A nanobody against a bacterial LysR family regulator

The starting design is a 115-residue nanobody (VHH) that sits against a largely helical face of its target, a bacterial LysR family transcriptional regulator. All structures and effects on binding are computed, not measured.

Target sequence: MRFRFKVWSEIDNRPLMGPGRYRLLSSLQQTGSINAAATEVGISYRRAWAQIREMEELLGHPLVVANRGGTDGGGTRLTAEAVKLIKQYEKLSRKMDRAVSASGAMLTE

Starting design: QVQLQESGGGLVQAGGSLRLSCAASGSISSDYKMTWYRQAPGKQREWVATMYSTGKTFYASSVEGRFTLSRDNAKNTVYLQMNSLKPEDTAVYYCNLDDYLGNYWGQGTQVTVSS

In silico complex, binder last:
């Protein structure tokens, strides 16, 4: 028997970041492109852009900074706040993985 | 293609006020965010304030309570009212527009606050 979990953060009862948005920002960090990140996670460019905007509106600060001259999301980097948010999510996920594994090991039936 | 023009910068004494404008020309989508950044010599670009197309505004803690965003949709212009200016506010101020079709920057306007 294997336990699984799903974790997400909220602001004012509105979802901020779960697995999907985490993968989007992580892909953006690696690729430097919203379009490439959207392709990797299997959503449209417009949908990826809107998800980033929704997170920024909830947080009240930027998560991305575009380079000058970008027209389709190319040349984009994460802010320090966005990197911190990704790291916080990863840390929580690792803690939950350990807790779920420990609980599964304690179950005898 | 969208073009942005900042204006309203200048020299002002500490405690004074300036109003910056960012005028957009060309077609922009109904979904956008407008951001003011500033960069002092030898420092990294700093986020100042953001206005979303929804009308929501947010400010960096260093300017909250002193700076206010507003907009005139008929003119496609966002304004930054800067009150109680300090020498630390001295920088080139840039506006940035992100409308998912593109990401556009103005050339910048100098703000100098003398003590």
């Amino acid at each position: 028997m294997r336990f699984r979990f799903k974790v997400w953060s909220e602001i004012d009862n509105r979802p901020l970041m779960g697995p999907g948005r985490y993968r989007l920002l992580s892909s953006l960090q690696q690729t430097g492109s919203i379009n490439a990140a959207a392709t990797e996670v299997g959503i449209s460019y417009r949908r990826a852009w809107a998800q980033i905007r929704e997170m920024e509106e909830l947080l009240g600060h930027p998560l991305v900074v575009a380079n000058r001259g970008g027209t389709d999301g190319g040349g984009t980097r994460l802010t320090a706040e966005a990197v911190k948010l990704i790291k916080q999510y990863e840390k929580l996920s690792r803690k939950m993985d350990r807790a779920v594994s420990a609980s599964g090991a304690m179950l005898t039936e | 293609q969208v073009q942005l023009q900042e204006s309203g910068g200048g020299l002002v004494q500490a405690g004074g006020s300036l109003r910056l404008s960012c005028a957009a020309s060309g077609s922009i989508s109904s979904d956008y965010k407008m951001t003011w950044y500033r960069q002092a010599p030898g420092k990294q670009r700093e986020w100042v304030a953001t206005m979303y197309s929804t009308g929501k505004t947010f400010y960096a803690s260093s300017v909250e309570g002193r700076f206010t965003l507003s907009r005139d949709n008929a003119k496609n212009t966002v304004y930054l009212q800067m009150n109680s200016l300090k020498p630390e506010d001295t920088a080139v101020y840039y506006c940035n527009l992100d409308d998912y079709l593109g990401n556009y920057w103005g050339q910048g306007t100098q703000v100098t606050v003398s003590s």

Numbering is sequential along each chain rather than by an antibody scheme. Target residues are labelled as such, and all others belong to the binder.

In CDR1, D31 and K33 form salt bridges with target R53 and E56, respectively. In CDR2, Y52 lies against target R53, E56 and E57, T54 hydrogen-bonds to target E57, and F58 meets target E57 and G60. In CDR3, D98 and Y100 contact target W49, and Y100 also reaches target Y45 and R46. Framework W47 rests on target H61 and P62, and W105 on target A66 and R68. Each variant is built on and compared with the baseline, the best design so far.

(1) With Y52F in place, the target is predicted to be engaged about as well as by the baseline. The CDR2 ring keeps its packing against target E56 and E57 but loses target R53. The hydroxyl therefore seems dispensable here. Y52 is retained.

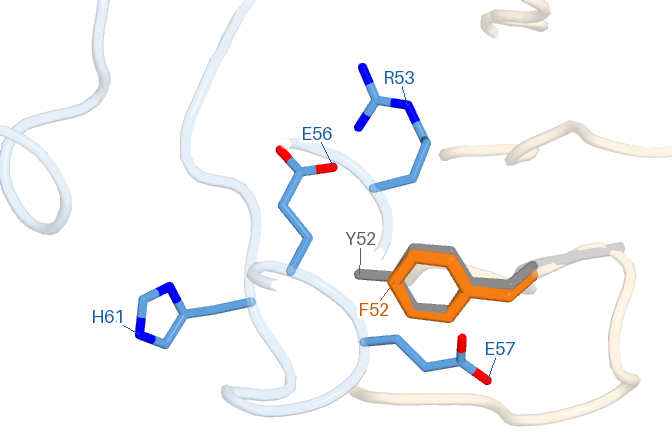
Y52F beside target R53, E56, E57 and H61, with the old side chain in gray, the new one in orange and target residues in blue. Here and below, any dashes link polar atoms that lie close in one sampled model; the discussion ignores those that don't recur across predictions.

(2) The K56M variant looks like a step backward in predicted binding. This CDR2 lysine sits near the like-charged target R14, whereas methionine only grazes target E57. Removing a possible repulsion might have helped, and the contacts do not explain the loss. K56 stays.

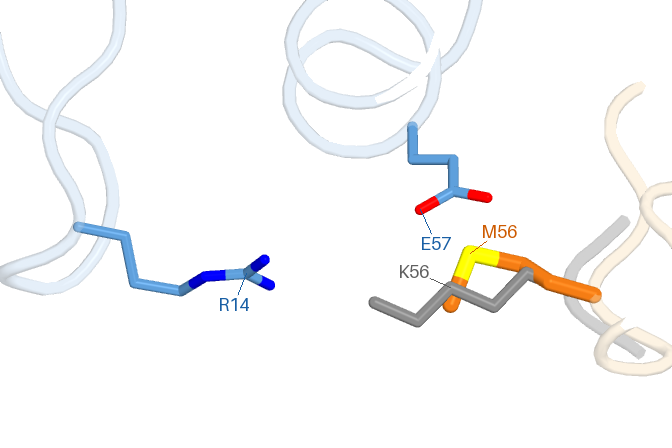
K56M with target R14 and E57.

(3) The variant combining Y32S, K33R and Y52W is predicted to perform worse than the baseline. In CDR1, S32 loses a faint contact with target W49, and R33 keeps the salt bridge to target E56 but brings positive charge against target R53. W52 packs on the same residues as tyrosine. The salt bridge from D31 and the hydrogen bond from T54 disappear, which may contribute. No replacement is kept.

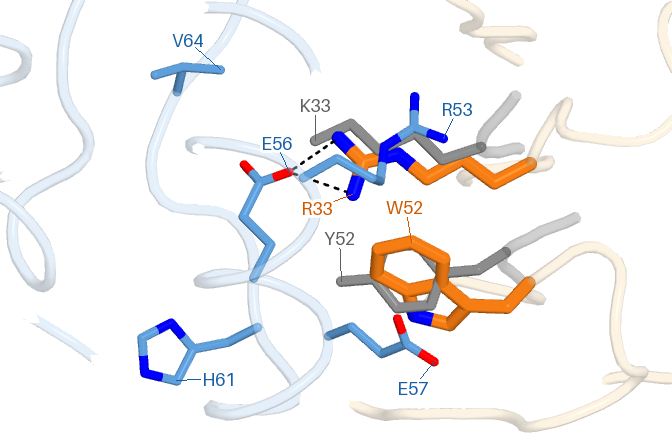
Y52W and K33R with target R53, E56, E57, H61 and V64.

(4) Given K33H, T54Y and D99V, predicted binding drops sharply. The binder cannot be placed reliably, so the new contacts are unknown. Mostly neutral histidine is a poor substitute for lysine opposite target E56, and tyrosine is much bulkier than the threonine bonded to target E57. Neither effect can be separated from the CDR3 change near target W49. The baseline stands.

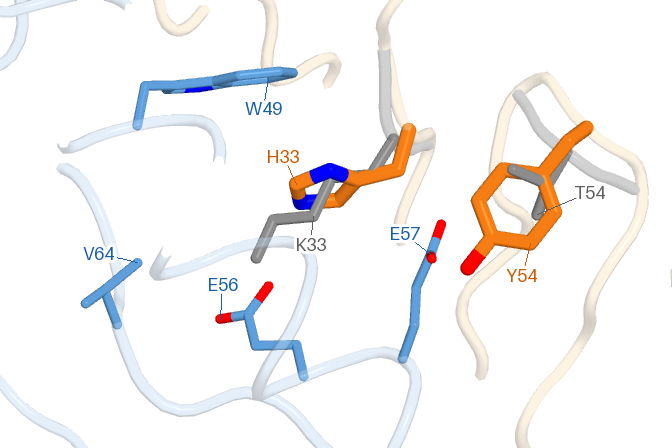
K33H and T54Y laid onto the baseline pose, with target W49, E56, E57 and V64.

(5) Following D99S, predicted binding is enhanced. The CDR3 aspartate only brushes target W49, while serine lightly touches both target Y45 and W49, and D31 gains packing against target R53. A small, neutral, polar residue may suit this aromatic edge better than a carboxylate. This variant becomes the baseline.

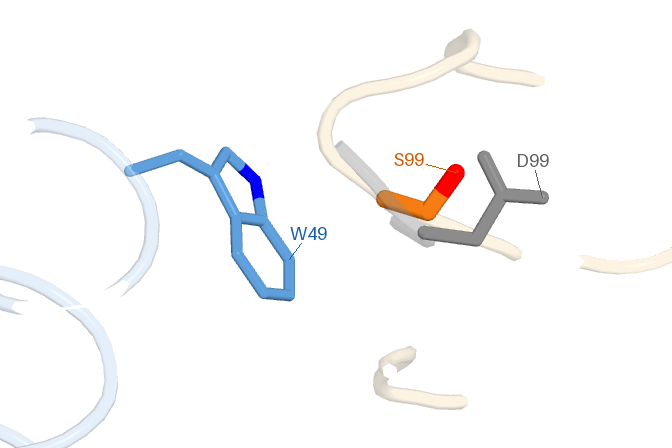
D99S beside target W49.

(6) For D31N, D98L and Y100N together, the predicted consequence is a loss in binding. Neutral N31 gives up the salt bridge to target R53. N100 still meets target Y45 and W49 but loses the packing and hydrogen bond that the baseline tyrosine makes with target R46. Closer packing of L98 on target W49 apparently does not compensate, and the variant is dropped.

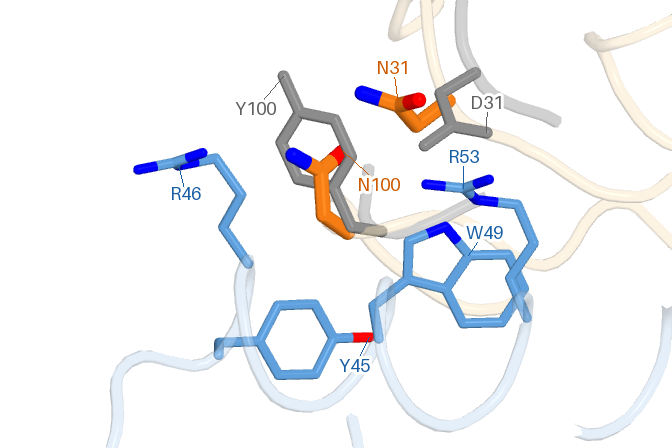
Y100N and D31N with target Y45, R46, W49 and R53.

(7) With Y52K, D98L and N103L in place, the target is predicted to be engaged far less well. No dependable binding geometry emerges. In the baseline, Y52 packs on the target helix and hydrogen-bonds to target E56, while in CDR3, D98 grazes target W49 and N103 rests on target A66. Losing the ring is a plausible but unisolated cause. Nothing is carried forward.

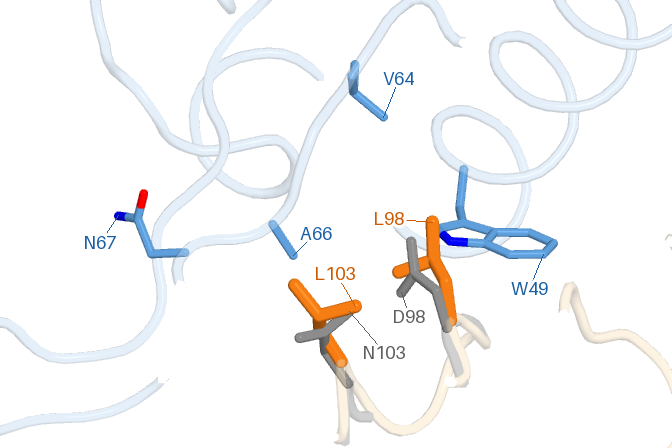
N103L and D98L laid onto the baseline pose, with target W49, V64, A66 and N67.

(8) The S99I variant looks like a setback in predicted binding. Serine's light contacts with target Y45 and W49 give way to no stable contact, and D31 loses its packing on target R53. The branched, hydrophobic side chain may fit this part of the loop less well. S99 stays.

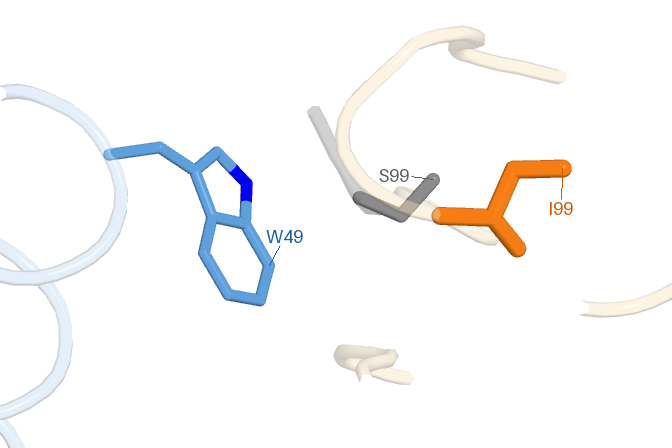
S99I beside target W49.

(9) The variant with K33S, D98H and Y100V is predicted to perform far worse than the baseline. Its placement is too uncertain to assign contacts. Serine cannot form the salt bridge to target E56, valine lacks tyrosine's reach across target Y45, R46 and W49, and histidine adds bulk near target W49. Any of these could matter, and none is kept.

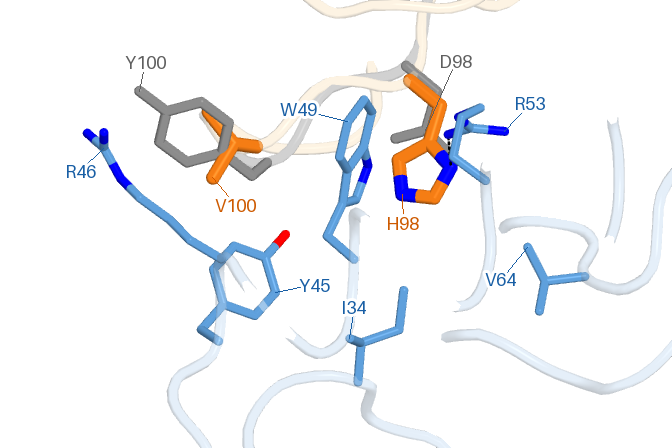
Y100V and D98H with target I34, Y45, R46, W49, R53 and V64.

(10) Given Y52N alone, predicted binding falls steeply. Asparagine hydrogen-bonds to target E57 but loses the packing across target R53, E56 and E57 and the hydrogen bond to target E56. The hydrogen bonds from T54 to target E57 and from Y100 to target R46 also vanish. Since phenylalanine was tolerated earlier, the ring's broad surface appears to matter more than a polar group. Y52 remains.

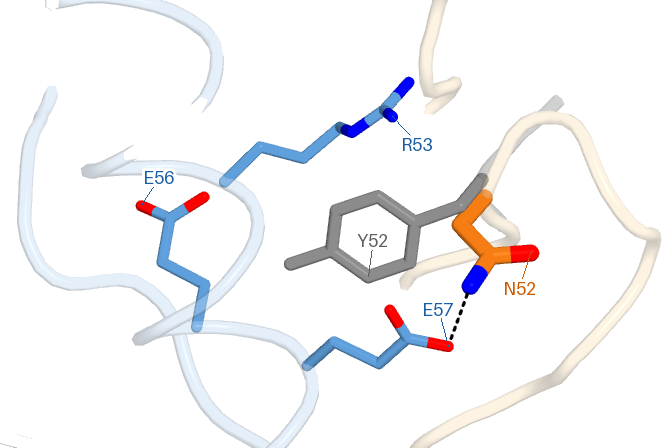
Y52N with target R53, E56 and E57.

(11) Following Y52R, K56Y and D98G, predicted binding is greatly reduced. The complex has no reliable pose. Arginine could in principle pair with target E56 or E57, but it replaces the ring and would sit near the positive target R53. The other replacements alter residues that only brush target E57 and W49, and their share is unknown. The baseline is unchanged.

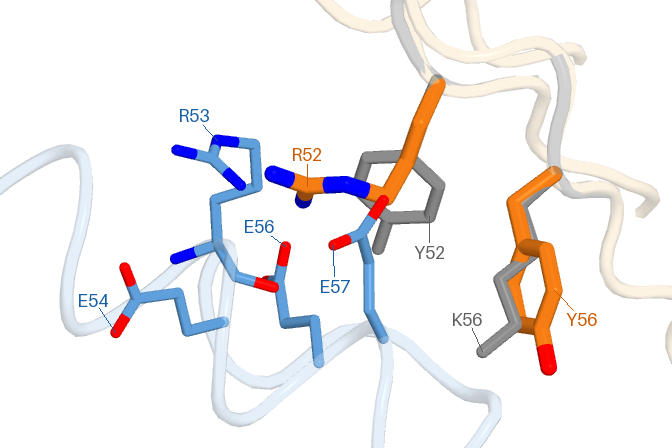
Y52R and K56Y laid onto the baseline pose, with target R53, E54, E56 and E57.

(12) For Y52H, D98F and S99W together, the predicted consequence is a large loss. The new contacts cannot be established. Histidine offers the target helix a smaller, more polar ring, and the two large aromatics may crowd CDR3 where small residues only skim target W49. All are discarded.

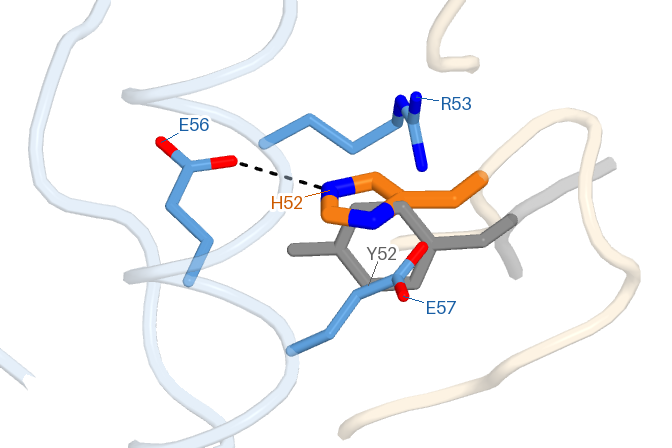
Y52H with target R53, E56 and E57.

(13) With D31N, Y100W and N103R in place, predicted engagement is weaker than in the baseline. N31 trades the salt bridge with target R53 for a hydrogen bond. W100 covers target Y45, R46 and W49 but loses the hydrogen bond to target R46. R103 keeps its contact with target A66 and adds a hydrogen bond to target T76. The lost interactions may outweigh the new ones, and the baseline stands.

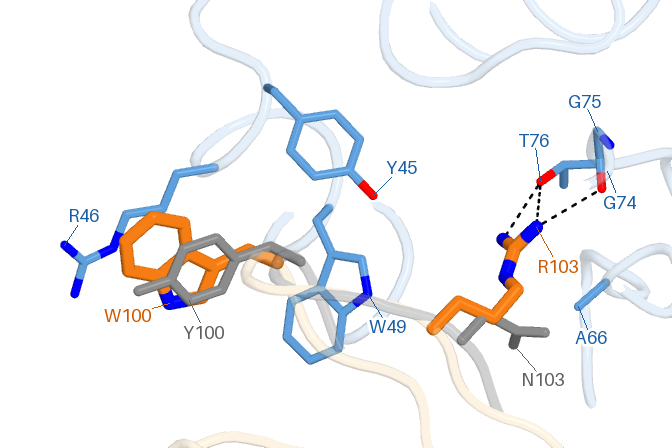
N103R and Y100W with target Y45, R46, W49, A66, G74, G75 and T76.

(14) The variant combining F58G, D98S and Y100P looks like an improvement in predicted binding. G58 gives up packing on target E57 and only brushes target G60, while nearby K56 now packs on target E57. S98 touches target W49 as lightly as aspartate does. P100 packs against target R46 and W49, loses the hydrogen bond to target R46, and forms a backbone hydrogen bond to target Y45. Proline may hold CDR3 in a suitable shape, although no replacement can be credited alone. All three enter the baseline.

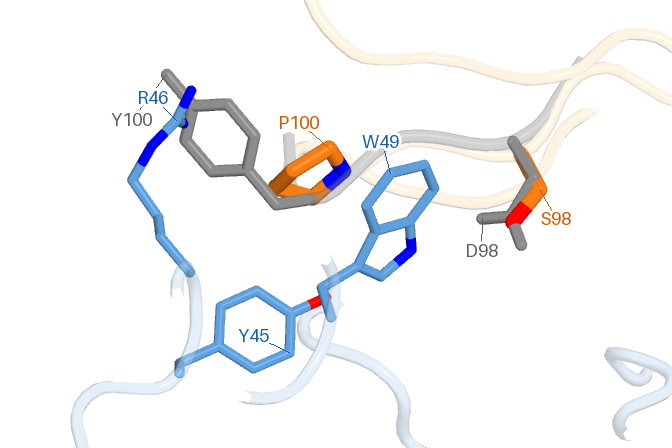
Y100P and D98S with target Y45, R46 and W49.

(15) The variant with Y32F, T50E and P100L is predicted to perform far worse than the baseline. It has no trustworthy pose. Leucine removes proline's backbone constraint beside target R46 and W49, glutamate adds charge where T50 of CDR2 grazes target P62, and F32 lacks a hydroxyl near target W49. The cause is unresolved, and none is retained.

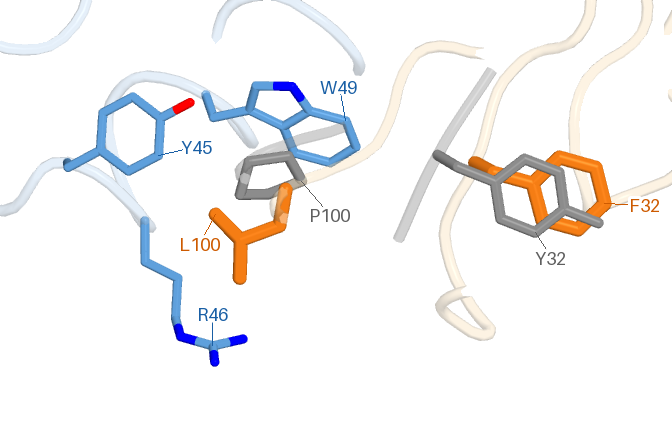
P100L and Y32F with target Y45, R46 and W49.

(16) Given Y32F, Y52D and S99G, predicted binding drops sharply. The binder's position is again uncertain. Aspartate removes the ring and would put negative charge beside target E56 and E57, a likely penalty. The other replacements affect light contacts around target W49, and glycine may also loosen CDR3. The baseline is kept.

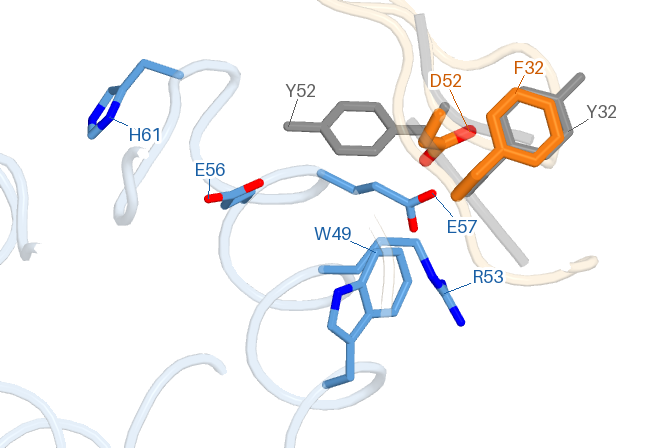
Y52D and Y32F laid onto the baseline pose, with target W49, R53, E56, E57 and H61.

(17) Following T54S, predicted binding is essentially unaltered. Serine preserves the hydrogen bond to target E57 but loses the packing against it, and D31 no longer packs on target R53. The hydroxyl appears to be the useful part of this CDR2 side chain. T54 stays.

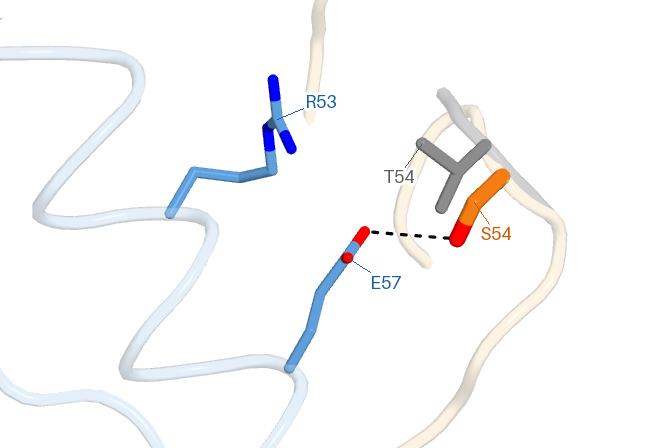
T54S with target R53 and E57.

The best design overall is variant 14, which carries F58G, D98S, D99S and Y100P. It is predicted to bind far better than the starting design, and its interface is modelled with confidence.

Final design: QVQLQESGGGLVQAGGSLRLSCAASGSISSDYKMTWYRQAPGKQREWVATMYSTGKTGYASSVEGRFTLSRDNAKNTVYLQMNSLKPEDTAVYYCNLSSPLGNYWGQGTQVTVSS

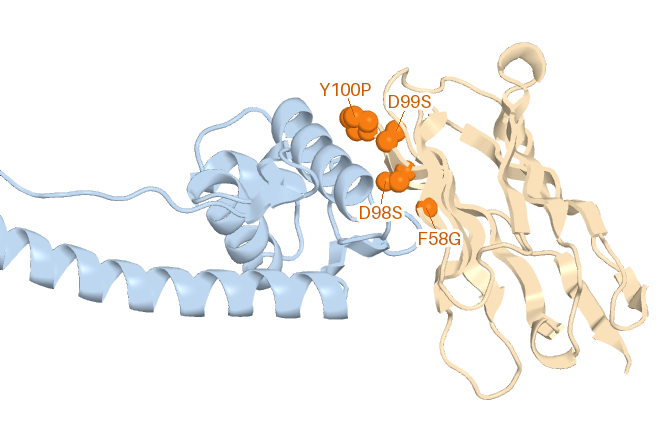
The final complex, with the target in pale blue, the binder in pale orange and side chains that differ from the start as orange spheres.

The predictions favor a binder that covers the helical face from target Y45 to E57. The clearest requirement is tyrosine or phenylalanine at binder position 52, lying across target E56 and E57, with a small hydroxyl-bearing residue at 54 bonding to target E57. Keeping D31 and K33 opposite target R53 and E56 also appears favorable, although they were replaced only in combinations. Lysine is preferred to methionine at 56, and W47, N103 and W105 extend the interface over the target's neighboring loops and strand.

Around target W49, the predictions favor compact CDR3 residues: serine at 99 and, as a set with G58, serine at 98 and proline at 100. They disfavor asparagine at 52 and aspartate or isoleucine at 99. With less certainty, because the replacements came in groups, they also argue against charge at 52, bulk at 98, and losing either CDR1 salt bridge.